# Reviewing a minibinder against a HicB family protein

A phenylalanine projecting from a helix, with two acidic residues about a turn away, marks this site on the HicB family protein from Peribacillus deserti. The starting binder, 64 residues long, laid two helices across that helix and the neighboring strands.

Target: MGGEQMPFYQFYALVEPREDAFFVKFPDIKSCFAEGKTRTEAVTLAEDTLGAYLSFCEDERTEIPEPSSESDIEVIQGTSLVQVQVNTDQYKGRTP

Starting binder: SNRTERRIKAIIRFIMHLIGILRRLERRLAEAKSPEDKEFLREMIEEVAEQIEILIEKLREVLQ

Predicted structure:
């Protein structure tokens, strides 16, 4: 019953621009981060990383952190906040 | 068993995912010009390497 209807997750991410790249980190999931040459690329890769991590957690039956609300996340000047949504079903069984 | 096989595959898949990220960060470090960006990238690389080590240890436990 539980979790059967829950392949979708939403976590806030922080996007930090650097020299010629954008870095994305998830305050709630320290093992998830991404990098890209554009903001759009970095966020897309962050979605992939988050999806891979959460799919791993589901397969391992590891506890998934509760997502922080927007008000709980400190946004430092020069960074921005984006909500990332993933569907873990698309990550199941992809790797030989 | 199927469950053990799924666990092994999931761990290996995530390790390979992190290795991909690590290689991209290493390429960026080689291209970076500012000392601040180099230090940031080194810290990120260390964090990814640590996560890979943790997962390798977890894999060893599952293979017992």
């Amino acid at each position: 019953m539980g979790g059967e209807q829950m392949p979708f997750y939403q976590f806030y991410a922080l996007v930090e621009p650097r020299e010629d790249a954008f870095f994305v980190k998830f305050p709630d999931i320290k093992s998830c981060f991404a990098e890209g040459k554009t903001r759009t690329e970095a966020v897309t890769l962050a979605e992939d990383t988050l999806g891979a991590y959460l799919s791993f957690c589901e397969d391992e039956r590891t506890e998934i952190p509760e997502p922080s609300s927007e008000s709980d996340i400190e946004v430092i000047q020069g960074t921005s906040l984006v909500q990332v949504q993933v569907n873990t079903d698309q990550y199941k069984g992809r790797t030989p | 068993s199927n469950r053990t096989e799924r666990r092994i595959k999931a761990i290996i898949r995530f390790i390979m995912h992190l290795i991909g990220i690590l290689r991209r960060l290493e390429r960026r470090l080689a291209e970076a010009k500012s000392p601040e960006d180099k230090e940031f990238l080194r810290e990120m690389i260390e964090e990814v390497a640590e996560q890979i080590e943790i997962l390798i240890e977890k894999l060893r436990e599952v293979l017992q």

All structures were computed, and each change in binding reflects a model's assessment of the interface rather than a measurement. Each candidate was made from, and compared with, the best design so far, called the working design.

## Along the target helix

A10->S, in the binder's first helix, was predicted to boost binding. The alanine had only grazed target F56 and D59, whereas serine lay against D59 and hydrogen-bonded to it. A small hydroxyl probably suited this spot beside a carboxylate, and S10 entered the working design.

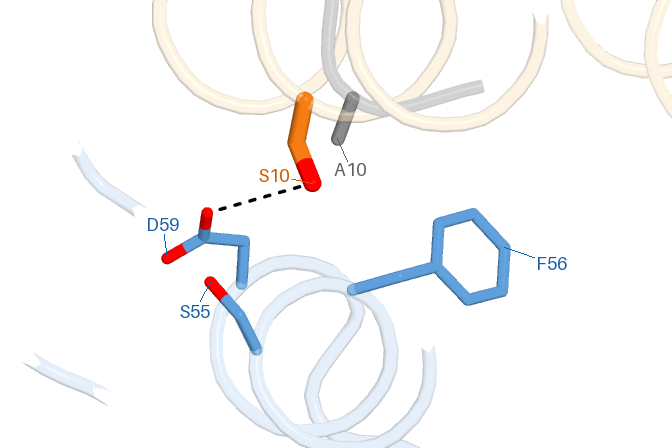
A10->S beside target S55, F56 and D59, with the old side chain gray, the new one orange and target residues blue. These views use one predicted model apiece and draw its polar contacts as dashes; the description keeps to bonds found in a majority of the models.

R13->Y, a turn further along, left predicted binding about level. Tyrosine exchanged a salt bridge with target D59 for packing against A52 and R94, apparently an even trade. R13 stayed.

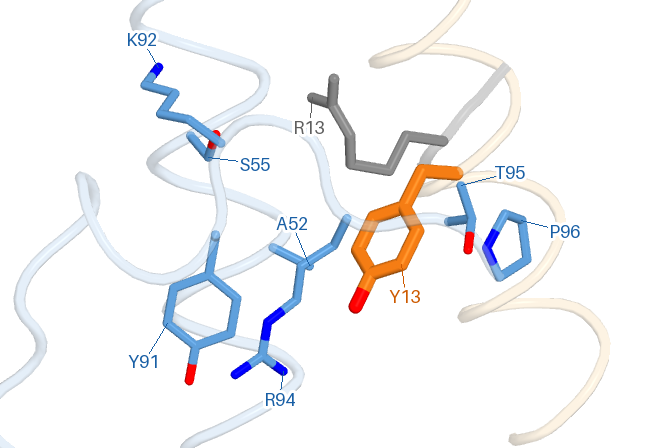
R13->Y near target A52, Y91 and R94.

## The strands and their acidic border

L25->F, in the first helix, was predicted to stabilize the complex. Leucine had scarcely reached target F33, but the ring packed against F23, F33 and E35. That broader coverage may have outweighed the loss of a hydrogen bond from binder R24 to the E35 backbone. F25 was kept.

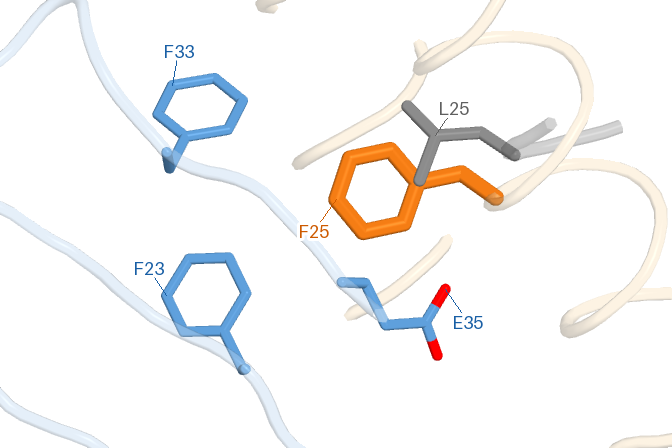
L25->F with target F23, F33 and E35.

Next door, R24->E was computed to be unfavorable. Arginine had formed a salt bridge with target E41 and rested on L45. Glutamate lost both and put a negative charge near E41, a likely source of repulsion. The working design retained R24.

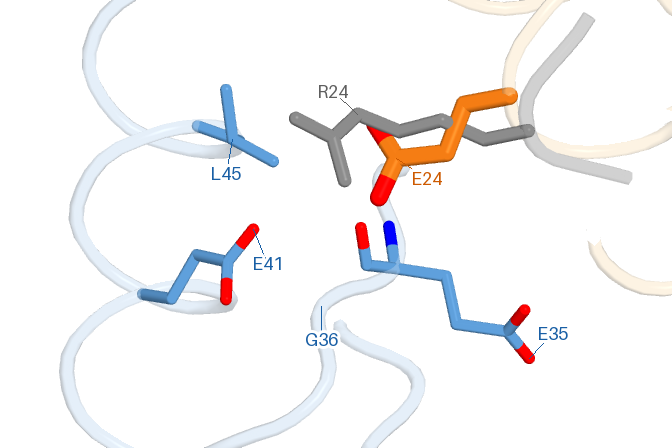
R24->E near target E35, E41 and L45.

F25->H made little difference to predicted binding, although histidine only brushed target F33 and E35. Elsewhere, binder R24 gained a salt bridge and a backbone hydrogen bond with target E35, while binder R3 and H17 lost hydrogen bonds. The new links may have offset the thinner packing, so close aromatic contact did not seem essential here. F25 remained.

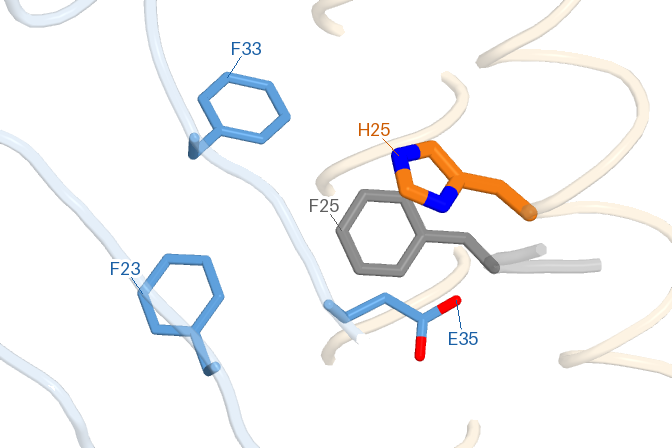
F25->H against target F23, F33 and E35.

The candidate carrying M44->K, in the second helix, was predicted to bind more tightly. Both side chains packed on target F23 and F33, and binder I21 gained contact with target A34. Lysine can lay its hydrocarbon stem on aromatic rings, and its charge might suit this acidic target, but the contacts did not clearly explain the gain. K44 was adopted.

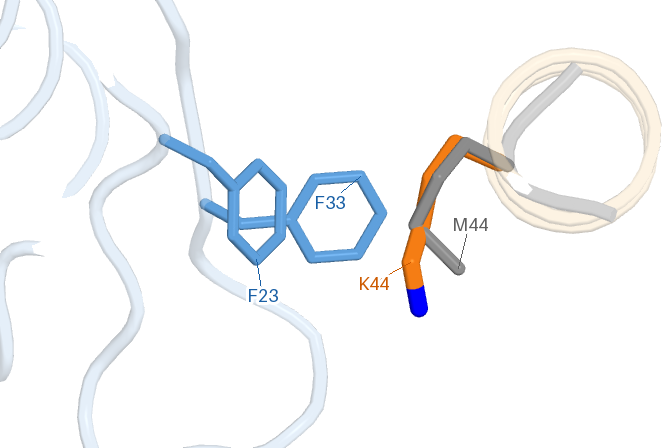
M44->K over target F23 and F33.

I21->L/L41->F, one mutation in each helix, was predicted to diminish binding. Position 21 shifted from target A34 to F33, while F41 made only glancing contact with R18 and E35. Binder H17 gained contact with target A52 but lost its hydrogen bond to the T49 backbone, and binder R28 left target A21. The new shapes may have unsettled the fit, though neither mutation could be blamed alone. Both were dropped.

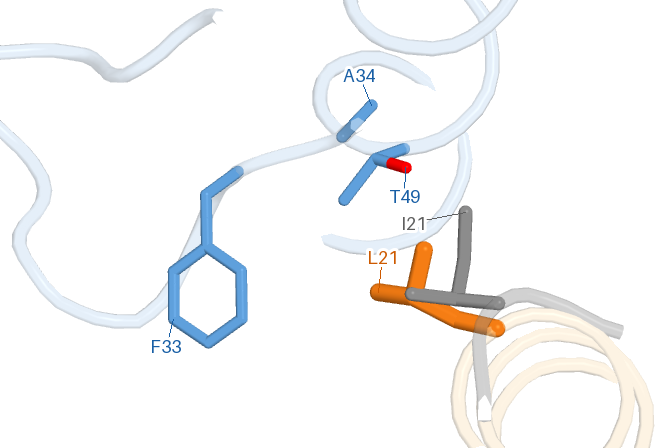
I21->L near target F33, A34 and T49.

## The aromatic face of the helix and its flanks

F14->L/D37->E was computed to be favorable. In the first helix, leucine kept the phenylalanine's contacts with target A52, Y53 and F56. In the second, glutamate preserved the salt bridge to target R18 and added packing on R18 and E19. The backbone of binder loop residues K33 and S34 also formed hydrogen bonds to E19, although binder R6 stopped packing on target D59. Better seating of the loop was a plausible reason, but the mutations shared the credit, and both joined the working design.

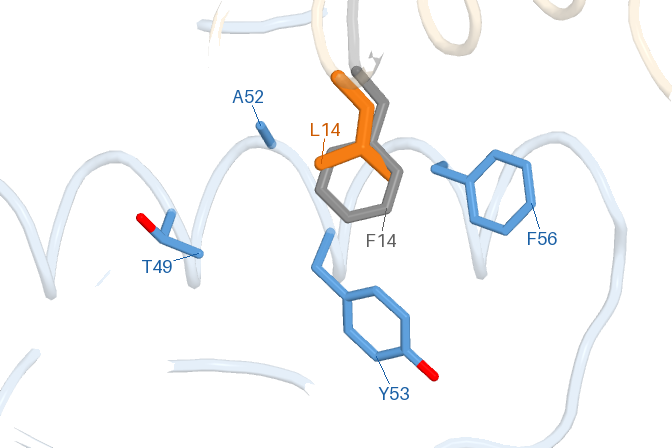
F14->L facing target A52, Y53 and F56.

R7->M/L14->I, both in the first helix, was predicted to destabilize the complex severely. Methionine still touched target D59 but gave up the salt bridge to E60. Isoleucine, which branches closer to the backbone than leucine, kept A52 and F56 but missed Y53. Binder S10 also lost packing on target D59, and binder H17 lost D48 and its hydrogen bond to the T49 backbone. The helix seemed to loosen over several turns, from either mutation or both, and the pair was discarded.

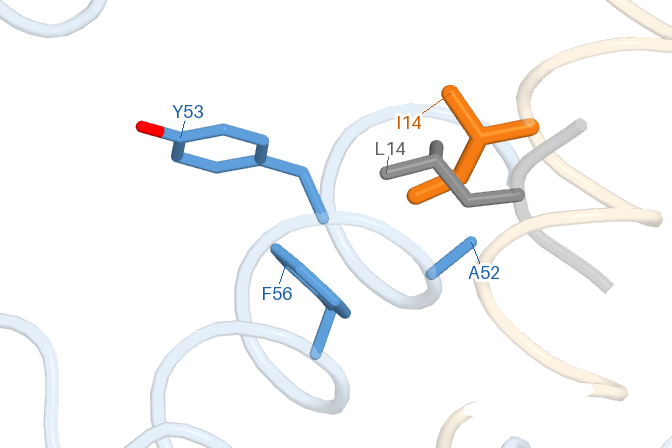
L14->I beside target A52, Y53 and F56.

## Polar positions around the rim

With R24->I, predicted binding was essentially unchanged. Isoleucine lost target E41 and L45 and packed on E35 instead. Since the salt bridge could be replaced, the earlier penalty for glutamate probably came from its negative charge. R24 was left in place.

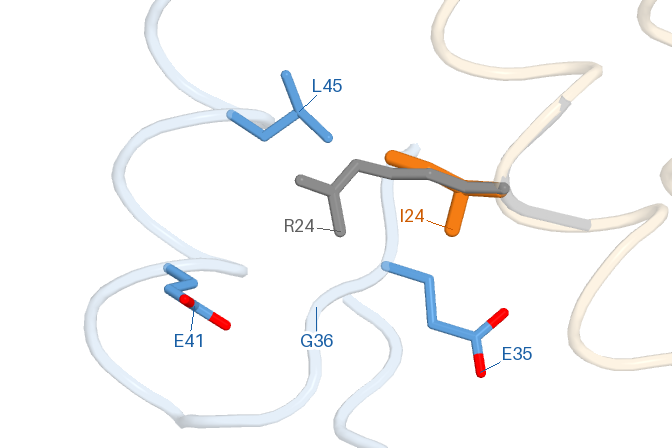
R24->I among target E35, E41 and L45.

R7->D was predicted to weaken the complex. Arginine had packed on target D59 and E60 and paired with the E60 carboxylate, whereas aspartate brought a like charge close to it. Binder K58 and K33 also lost packing on target E60 and E19, respectively. Repulsion and the lost bridge were the likely causes, and R7 was retained.

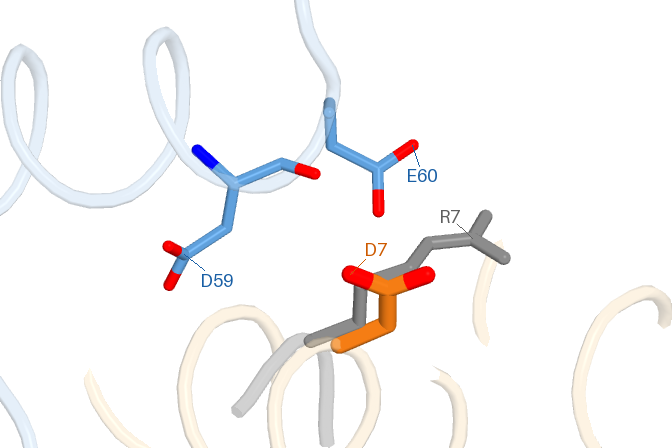
R7->D opposite target D59 and E60.

The adjacent charge reversal, R6->E, was computed to be roughly neutral. A salt bridge to target D59 gave way to a hydrogen bond with the G93 backbone, and binder K33 stopped packing on target E19. Position 6 apparently had an alternative partner that could accommodate an acid. The mutation was not carried forward.

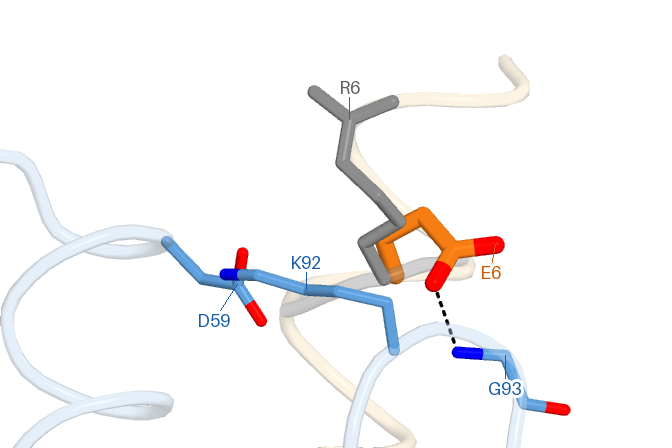
R6->E near target D59, K92 and G93.

K58->R, late in the second helix, neither boosted nor diminished predicted binding appreciably. Arginine kept the salt bridge to target E60 but not the packing on F56, suggesting that either basic residue could serve. K58 stayed.

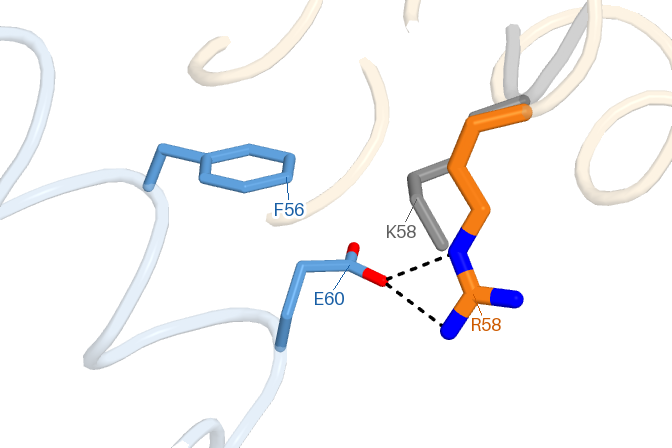
K58->R with target F56 and E60.

In the binder's loop, K33->R was predicted to bind about as tightly as the working design. It preserved the backbone hydrogen bond and packing with target E19 and added a salt bridge to D20. Exposed ion pairs compete with water, which may explain the lack of benefit. Lysine was kept.

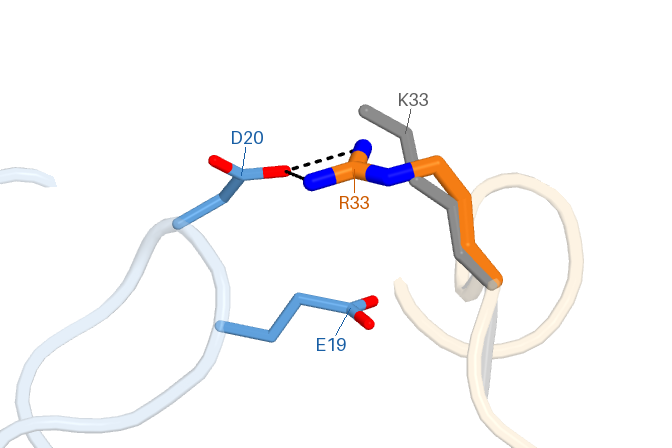
K33->R next to target E19 and D20.

Q51->L, in the second helix, had little effect on computed stability. Glutamine had rested on target S31 and hydrogen-bonded to its backbone, while leucine hardly reached it. Binder R6 also lost its bridge to target D59. These contacts seemed to contribute little, and Q51 remained.

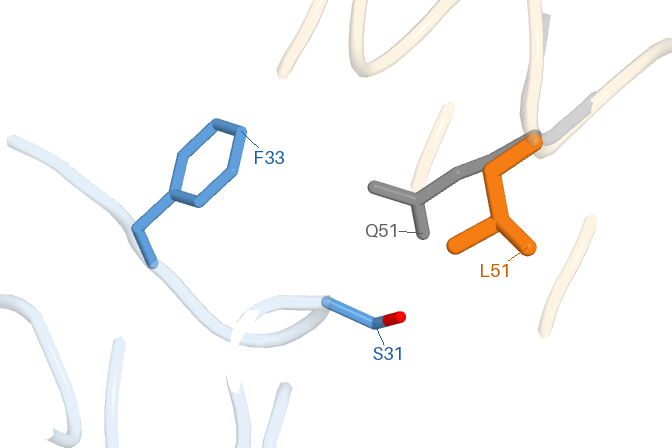
Q51->L near target S31 and F33.

R13->S produced no clear change in predicted binding. Arginine, by then packed on target Y91 and hydrogen-bonded to its backbone, was replaced by a serine bonded to the R94 backbone. Binder R6 regained packing on target D59. Together with the tyrosine result, this suggested a permissive position, and R13 stayed.

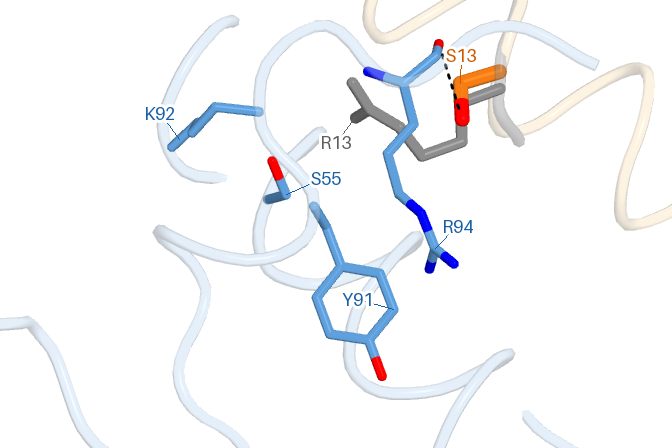
R13->S near target Y91, K92 and R94.

## The second helix over the strands

E37->H/K44->G was also computed to be about neutral. Histidine gave up target R18 and E19, instead hydrogen-bonding to D20 and E35 and packing on D20, A21 and F23. Glycine left F23 and only skimmed F33. Further away, binder R13 traded its Y91 hydrogen bond for links to target D59 and K92, while binder R7 and I11 lost packing on target D59 and F56, respectively. Gains may have masked losses in this shifted pose, so neither mutation was shown to be harmless alone. Neither was kept.

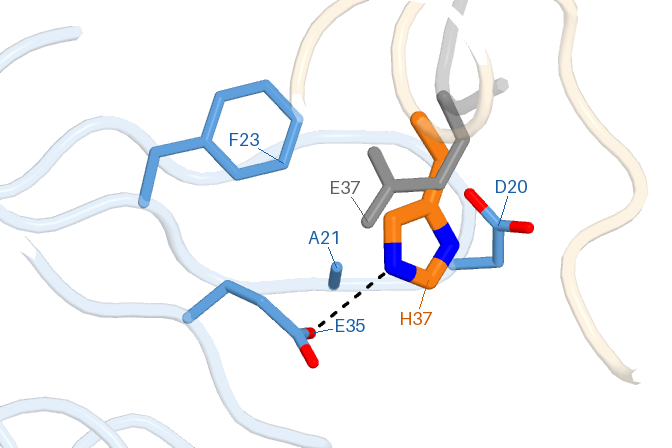
E37->H near target D20, A21, F23 and E35, with the old binder laid onto the new pose.

## What the site asks of a binder

The best design carried A10->S/F14->L/L25->F/D37->E/M44->K. It was predicted to bind far more tightly than the start, and its interface was modelled with confidence.

Final binder: SNRTERRIKSIIRLIMHLIGILRRFERRLAEAKSPEEKEFLREKIEEVAEQIEILIEKLREVLQ

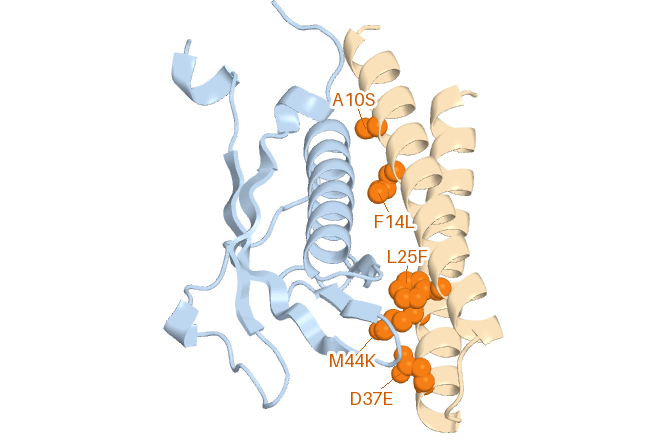
The whole final complex, with the target pale blue, the binder pale orange and side chains that differ from the start as orange spheres.

The predictions favored covering both aromatic patches. On the target helix, binder L14 met A52, Y53 and F56, with I11 and L55 also on F56 and H17 hydrogen-bonded to T49. Over target F23 and F33, phenylalanine or histidine suited binder position 25 and lysine suited 44, supported by F40 and V48, which were never varied.

Around these patches, the predictions favored a small hydroxyl at binder position 10 for target D59 and arginine at 7 for E60, which a basic residue at 58 also reached. Binder E37, favorable in combination with L14, paired with target R18 while the binder's loop backbone held E19. Positions 6, 13, 33 and 51 tolerated the replacements tried.

The predictions argued against acids at binder positions 7 and 24, which faced target E60 and E41. They also disfavored I21->L/L41->F and especially R7->M/L14->I, both of which cost H17 its hydrogen bond to the target's T49 backbone.